The target was an MTH865-like family protein from Methanocella, possibly just one domain of it: MTIEKPNYSEFAQAPGGSGIKELEMMKVTIVSQMEGAGIKFPIKNKAELLKVFPKPTPMGCSYKGKTMTMFDLISRLNDSDFPLKNAGDVAAILTTRCFI

The starting binder was a nanobody, numbered here sequentially along its chain: QVQLVESGGGLVQAGGSLRLSCAASGFTFSIKNMAWYRQAPGKEREWVAAIIFILDTIRYADSVKGRFTISRDNAKNTVYLQMNSLKPEDTAVYYCNVFTIDRNFNSYKYWGQGTQVTVSA

This is the structural model for those sequences.
Amino acid sequence: MTIEKPNYSEFAQAPGGSGIKELEMMKVTIVSQMEGAGIKFPIKNKAELLKVFPKPTPMGCSYKGKTMTMFDLISRLNDSDFPLKNAGDVAAILTTRCFI
Amino acid sequence: QVQLVESGGGLVQAGGSLRLSCAASGFTFSIKNMAWYRQAPGKEREWVAAIIFILDTIRYADSVKGRFTISRDNAKNTVYLQMNSLKPEDTAVYYCNVFTIDRNFNSYKYWGQGTQVTVSA
Repeated sequence: MTIEKPNYSEFAQAPGGSGIKELEMMKVTIVSQMEGAGIKFPIKNKAELLKVFPKPTPMGCSYKGKTMTMFDLISRLNDSDFPLKNAGDVAAILTTRCFI
Repeated sequence: QVQLVESGGGLVQAGGSLRLSCAASGFTFSIKNMAWYRQAPGKEREWVAAIIFILDTIRYADSVKGRFTISRDNAKNTVYLQMNSLKPEDTAVYYCNVFTIDRNFNSYKYWGQGTQVTVSA
């Protein structure tokens, strides 16, 4: 039996929007979806992320009364945000976009 | 003590069916995913299907969609892989995989010993 231990980062609470509990659940959901989909890292671009999180993915966040879907969050990534080395890095960068 | 018990492998003719089982026990952190992978001789291990427990999401590799069905026993940490319309290219050792996340957001993957599936022409 083989045990693997990836490294994940956390973010501070977002004022006026999604709370820390909601963001933690979003991180867990992102990591679970990516690990469950058998993704090979690194993720090199948005197109690879969209295979894991296609447009109808029922996940997102709210900030200052505006709702952002997973598709909206991925769409806001720049080429310089890639490559993403593990599922935790994906979760961290996407949840950060909830505050913009 | 963590245990993964795979069963249901065997020899079957092309066009036939098999049902694999994987029972998980002894986990102290909540299981987030249970999945099937397979590895044919001389090839890398490849993802086949998964149940992602959050949002009750089920995923399949393109090569098995429409032929394989993953399901779970709601009362147990047990998943099944119903394999229909089997082809010789489905021949592989099939591995159960469990993914967990602890209180500190550390994640862990656990692998079973595998069960052989052989599909003859």

The site centered on a target helix bearing V28, T29, V31, S32 and Q33, the loop after it from E35 to G38, and the target's N-terminus. The binder's CDR1 and CDR2 met the helix and the start of the loop, and its framework W47 hydrogen-bonded to the backbone of target G36. CDR3 stretched from the helix to target I3 and K5.

Every structure and binding effect here was computed, and only experiments could confirm them. Each design was compared with the parent, meaning the best design up to that point.

## Design 1: positions 55 and 57

Two CDR2 swaps, L to I at position 55 and T to N at position 57, were computed to be strongly unfavorable. L55 had rested against target T29, while T57 had hydrogen-bonded to target Q33. The variant could not be placed reliably on the target. Isoleucine branches closer to the backbone and asparagine moves the polar group outward, so either could have disturbed the fit.

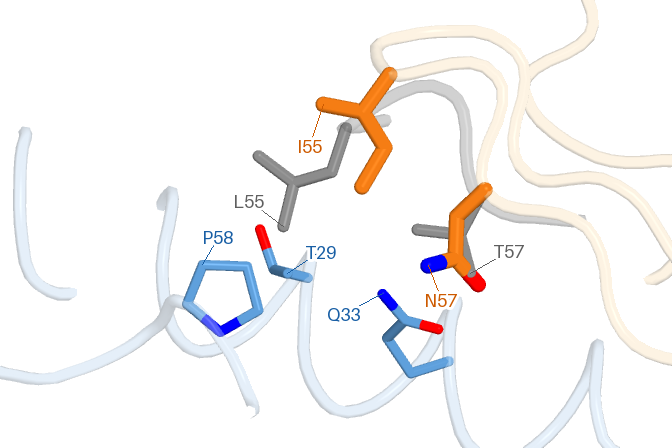
L to I at position 55 and T to N at position 57, overlaid on the parent's pose, with old side chains gray, new ones orange and target T29, Q33 and P58 blue. Dashes in these pictures mark polar contacts in a single prediction; the description keeps to bonds found in a majority of the models.

## Design 2: position 99

Swapping F to Y at position 99, in CDR3, was computed to be highly unfavorable. The phenyl ring had lain against target V31, S32 and E35, and with tyrosine no dependable binding arrangement emerged. The added hydroxyl may have lacked room or a hydrogen-bond partner.

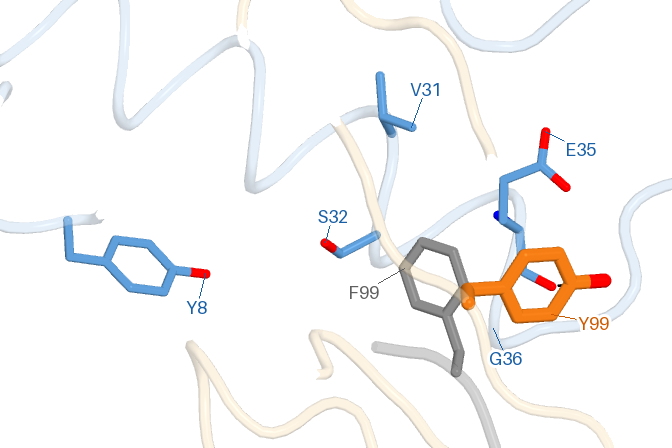
F to Y at position 99, with target Y8, V31, S32, E35 and G36.

## Design 3: positions 109 and 110

K to M at position 109 and Y to F at position 110 together gave a very unfavorable computed result. In the parent's CDR3, K109 formed a salt bridge with target E35, and Y110 touched target I3. The new complex was too uncertain to interpret. Methionine cannot supply the positive charge, a plausible cost, although the missing tyrosine hydroxyl could also have mattered.

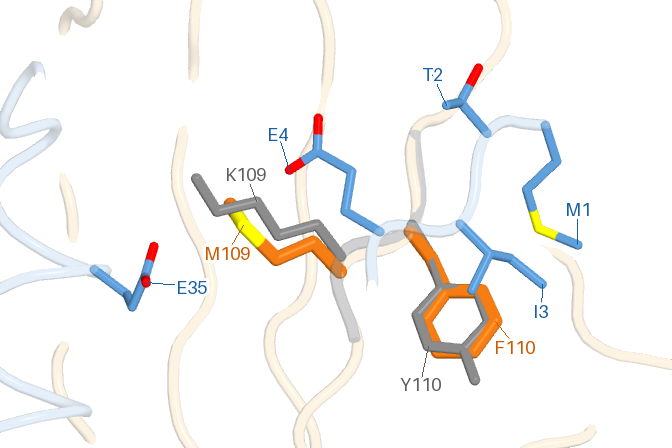
K to M at position 109 and Y to F at position 110, on the parent's pose beside target M1, T2, I3, E4 and E35.

## Design 4: positions 101 and 104

The pairing of I to E at position 101 with N to R at position 104 was computed to be unfavorable by a wide margin. Within CDR3, I101 had made a nonpolar contact with target V28, whereas N104 had no consistent partner. The variant's placement was unresolved. A carboxylate against valine seemed the likelier problem, but neither swap was tested alone.

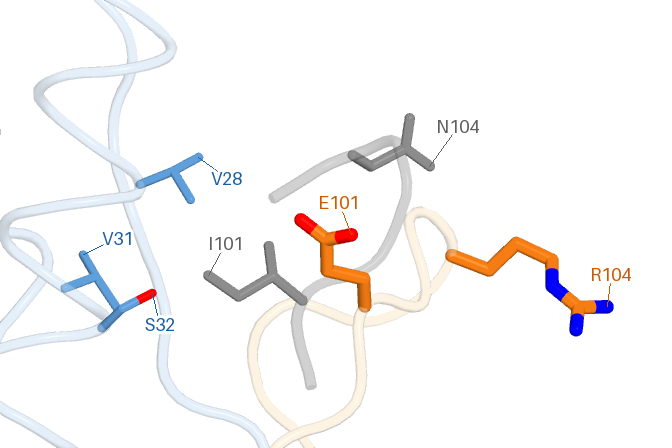
I to E at position 101 and N to R at position 104, on the parent's pose near target V28, V31 and S32.

## Design 5: positions 105 and 110

Computation rated F to H at position 105, combined with Y to F at position 110, as strongly unfavorable. These CDR3 rings had covered target V28 and I3, respectively, and no trustworthy complex remained. The smaller, more polar histidine may have suited valine poorly. The swap at 110, again accompanied by another, could not be judged separately.

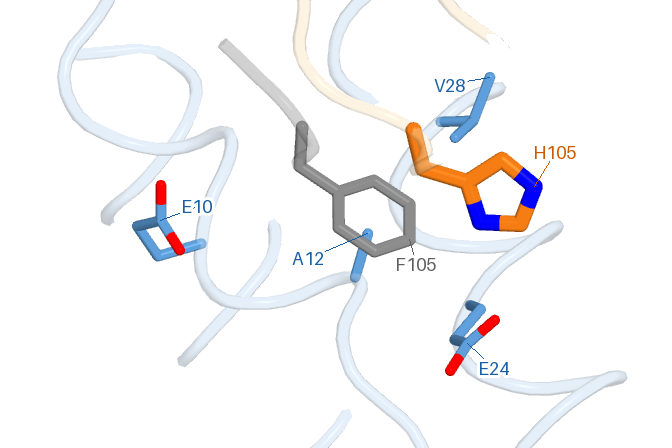
F to H at position 105, with target E10, A12, E24 and V28.

## Design 6: position 105

On its own, F to P at position 105 was computed to be highly unfavorable. The parent's ring had leaned on target V28, but the variant found no convincing position. Proline has little reach and restricts the backbone, so it could have both uncovered the valine and reshaped CDR3.

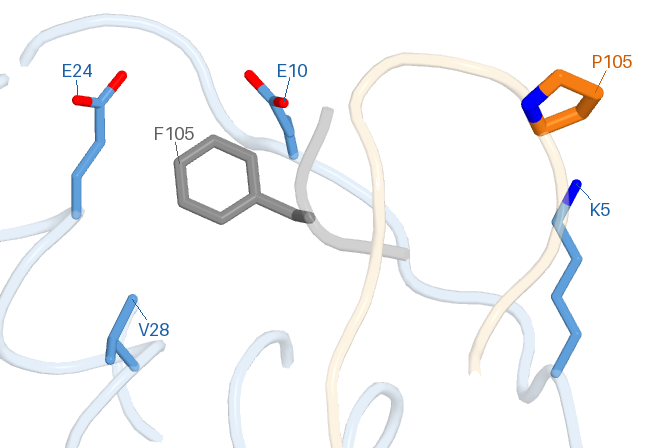
F to P at position 105, on the parent's pose with target K5, E10, E24 and V28.

## Design 7: positions 33 and 109

A large unfavorable effect was computed for N to Q at position 33 with K to F at position 109. In CDR1, N33 had hydrogen-bonded to the backbone of target S32 and touched target G36, while K109 had paired with target E35. The variant's contacts could not be established. Glutamine might have overshot the backbone partner, and phenylalanine cannot form a salt bridge.

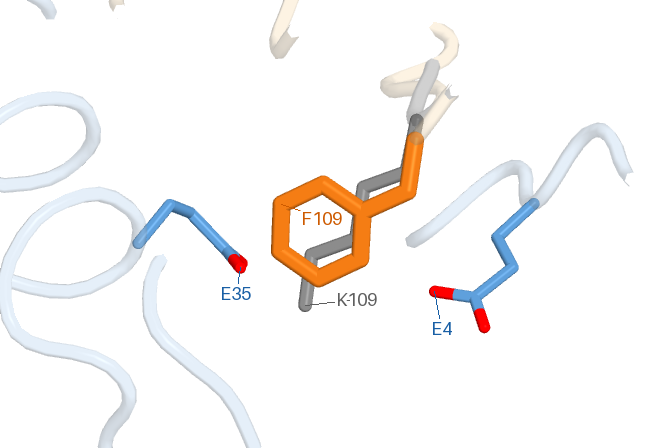
K to F at position 109, on the parent's pose beside target E4 and E35.

## Design 8: position 57

The single swap of T to V at position 57 came out strongly unfavorable in the computation. Threonine had hydrogen-bonded to target Q33, and valine left the binding geometry uncertain. Since valine keeps nearly the same shape but replaces the hydroxyl with a methyl, the hydrogen bond was probably what this position contributed.

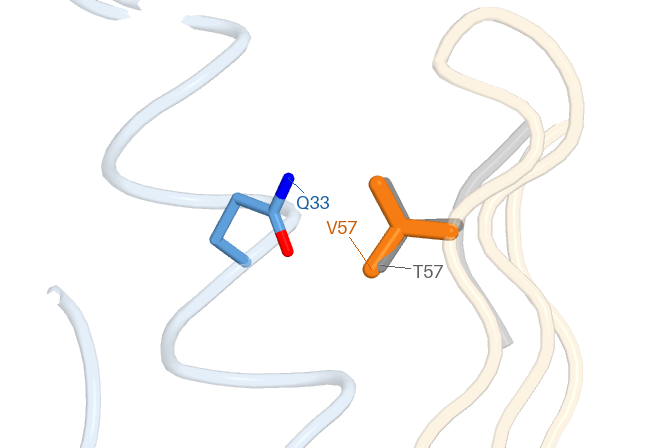
T to V at position 57, on the parent's pose next to target Q33.

## Design 9: position 104

Swapping N to Y at position 104 was computed to be favorable. Neither side chain made a lasting contact with the target. Elsewhere, binder R59 in CDR2 gained a hydrogen bond to the backbone of target V52. Tyrosine may have acted indirectly through the conformation of CDR3, though the contacts did not show how. This design became the parent.

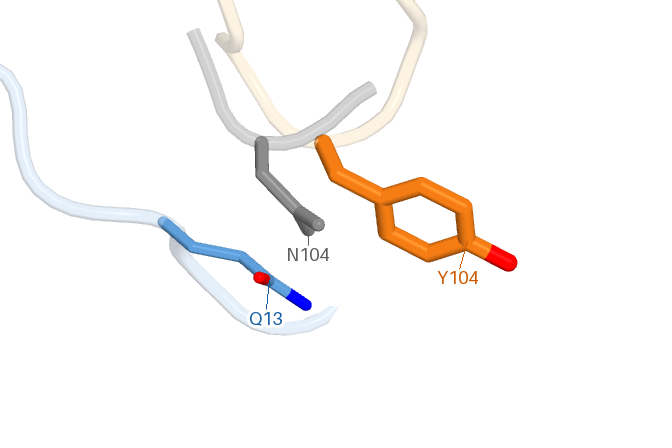
N to Y at position 104, with target Q13.

## Design 10: positions 50 and 52

A to V at position 50 and I to T at position 52, both in CDR2, were jointly computed to be very unfavorable. A50 had sat against target G36, and I52 had spanned target S32, Q33 and G36. No reliable complex was obtained. One swap added bulk and the other removed nonpolar surface, and this pair could not distinguish their effects.

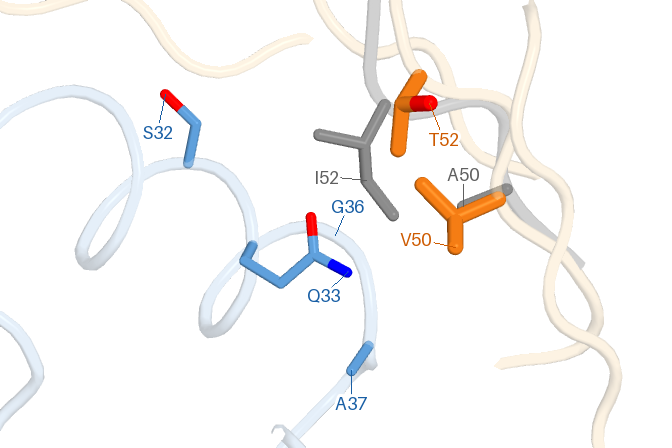
A to V at position 50 and I to T at position 52, on the parent's pose with target S32, Q33, G36 and A37.

## Design 11: position 99

For F to L at position 99, the computed effect was large and unfavorable. Phenylalanine had contacted target V31, S32 and E35, whereas the leucine variant had no well-defined placement. In this parent, the smaller side chain may have filled that space inadequately.

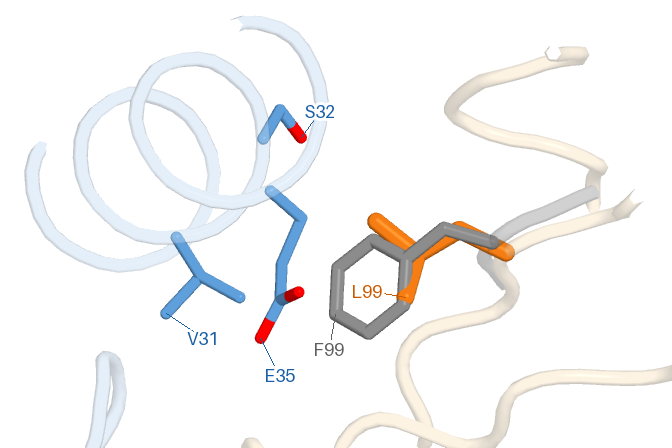
F to L at position 99, with target V31, S32 and E35.

## Design 12: position 50

Taken alone, A to V at position 50 was computed to be strongly unfavorable. Alanine had touched target G36, but the binder now adopted a different pose, with valine against target I20. Glycine lets a partner come very close to the backbone, and valine's extra methyl groups probably prevented that approach.

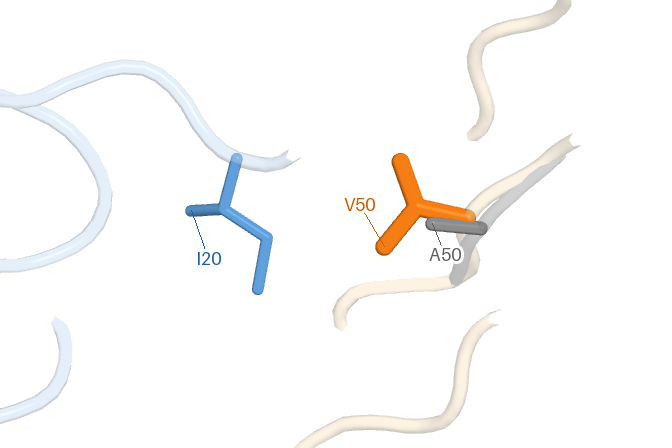
A to V at position 50, with the parent laid onto the new pose near target I20.

## Design 13: position 52

I to T at position 52, by itself, was also computed to be highly unfavorable. Isoleucine had lain across target S32, Q33 and G36, and the threonine variant could not be positioned with any certainty. The reduced nonpolar surface may have gone uncompensated in this parent.

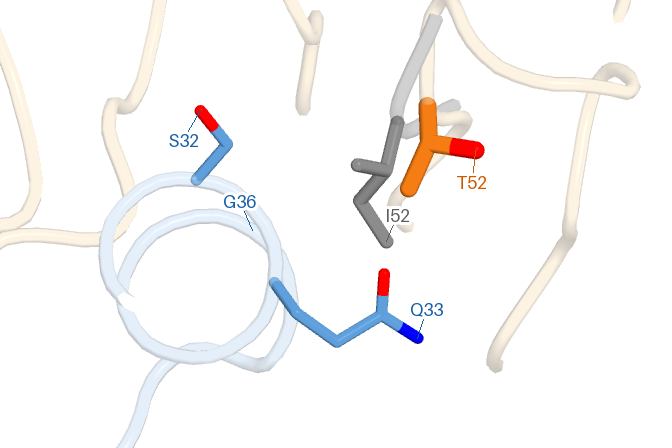
I to T at position 52, on the parent's pose with target S32, Q33 and G36.

## Design 14: position 33

The computed verdict on N to R at position 33 was strongly unfavorable. Asparagine had bonded to the backbone of target S32 and nestled against target G36. With arginine, no credible arrangement appeared. Like the earlier glutamine, it may have been too long for a spot so near the target's main chain.

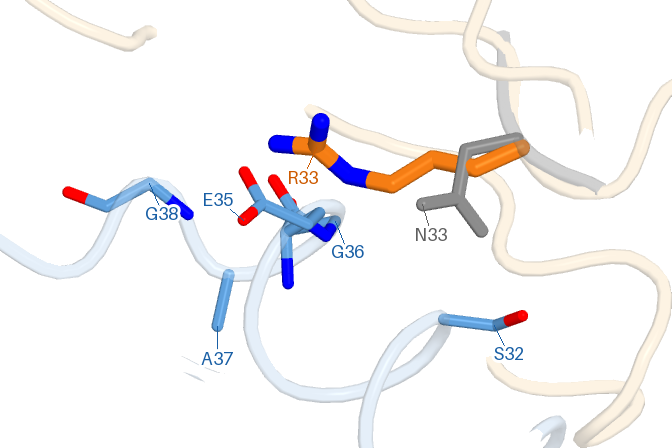
N to R at position 33, on the parent's pose with target S32, E35, G36, A37 and G38.

## Design 15: positions 99 and 108

Combining F to L at position 99 with Y to E at position 108 was computed to be very unfavorable. F99 had met target V31, S32 and E35, and Y108 had rested on target I3 and K5. The resulting complex was indeterminate. Leucine alone had already fared badly on this parent, so the result said little about glutamate beyond its failure to compensate.

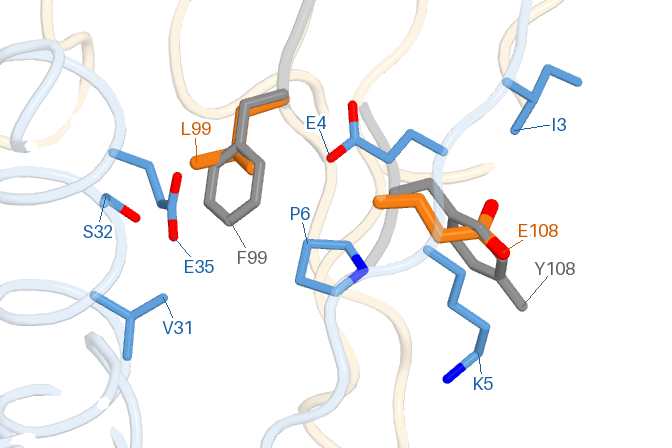
F to L at position 99 and Y to E at position 108, on the parent's pose with target I3, E4, K5, P6, V31, S32 and E35.

## Design 16: positions 29 and 52

Together, F to D at position 29 and I to T at position 52 were computed to be favorable. Binder position 29, in CDR1, had no persistent target contact before or after. T52 gave up isoleucine's contact with target S32, stayed against Q33 and G36, and added a hydrogen bond to Q33. Binder T57 regained its own bond to that glutamine. Meanwhile, binder N33 lost contact with target G36, W47 lost its hydrogen bond to G36, and Y108 left target I3.

Threonine alone had been unfavorable on the same parent, so D29 made the difference, perhaps by altering how CDR1 sat beside CDR2. It was never tested without T52. Both swaps were carried into the new parent.

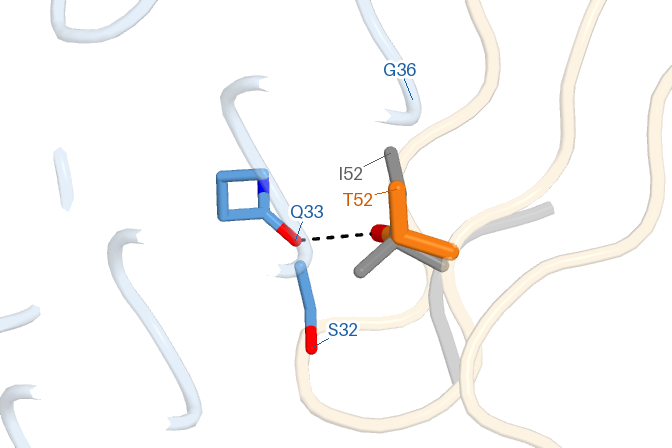
I to T at position 52, with target S32, Q33 and G36.

## Design 17: position 99

Made on this parent, F to L at position 99 was computed to be favorable. Phenylalanine now touched target V31 and E35, and leucine kept both contacts. Binder K32 gained contact with target S32, including a backbone hydrogen bond, and binder N33 bonded to the backbone of target E35. In exchange, binder A50 and T52 drew away from target G36, and R59 from target A37.

The same swap had been strongly unfavorable before D29 and T52 arrived. In their presence, a smaller side chain may have let CDR1 settle closer to the helix. This design became the parent.

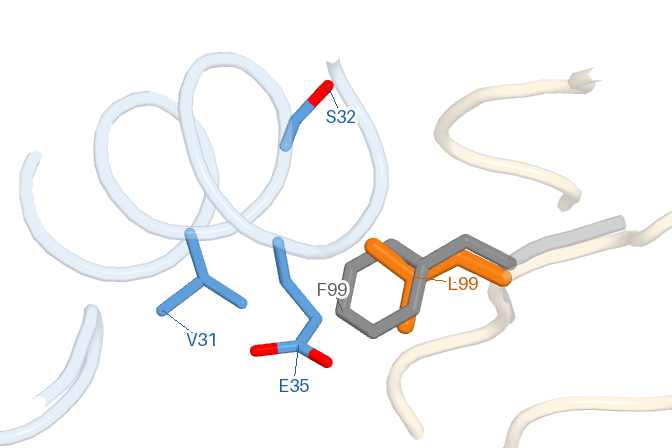
F to L at position 99, with target V31, S32 and E35.

## Design 18: positions 107 and 110

S to D at position 107 with Y to H at position 110 was computed to be strongly unfavorable. In CDR3, S107 had touched target Y8, and Y110 had covered target M1 and I3. The variant yielded no dependable model. Both swaps raised polarity against largely nonpolar partners, and either could have been responsible.

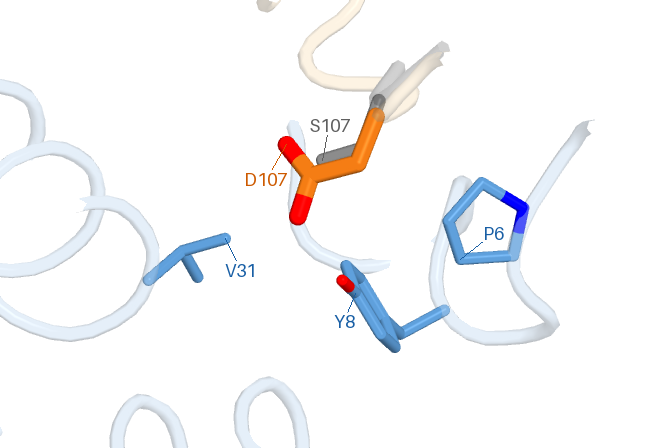
S to D at position 107, on the parent's pose with target P6, Y8 and V31.

## The resulting binder

The best overall was design 17: QVQLVESGGGLVQAGGSLRLSCAASGFTDSIKNMAWYRQAPGKEREWVAAITFILDTIRYADSVKGRFTISRDNAKNTVYLQMNSLKPEDTAVYYCNVLTIDRYFNSYKYWGQGTQVTVSA

It carried F to D at position 29, I to T at position 52, F to L at position 99 and N to Y at position 104. It was computed to be far more favorable than the start, and its interface was predicted with confidence.

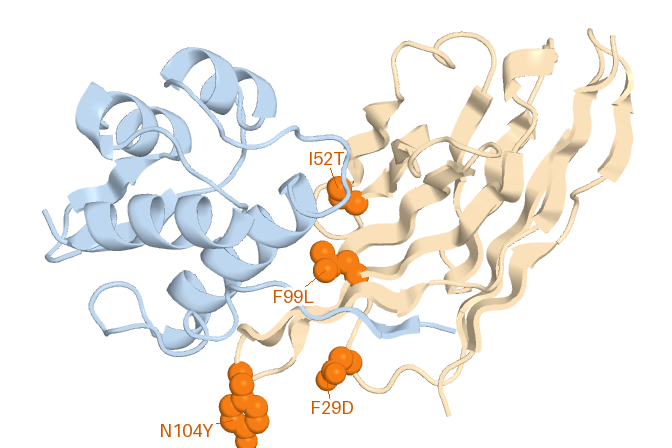
The final complex, with the target pale blue, the binder pale orange and the side chains that differ from the start as orange spheres.

## What the predictions favored

Along the target's helix, the predictions favored nonpolar cover for V28 and V31, supplied by binder L99, I101 and F105, with I54 and L55 against target T29. Target Q33 suited small hydroxyl-bearing partners at binder positions 52 and 57. Near the backbone from target S32 to G38, the models favored a compact N33 and a small A50, with binder W47 and R59 adding hydrogen bonds in the final complex.

Binder K109 supplied a positive charge for target E35. Along the target's N-terminus, binder Y108 and Y110 covered K5, M1 and I3, while K109 and W111 made backbone hydrogen bonds with target E4 and T2. Support for keeping positions 101 and 107 to 110 was less direct, since they were only ever swapped in pairs.

The predictions argued against extra bulk at binder positions 33 and 50, tyrosine at 99, proline at 105 and loss of the hydroxyl at 57. They also favored keeping certain swaps together: T52 helped only alongside D29, and L99 only once both were present. Neither D29 nor Y104 steadily touched the target, so the modelled gains depended on residues outside the interface as well.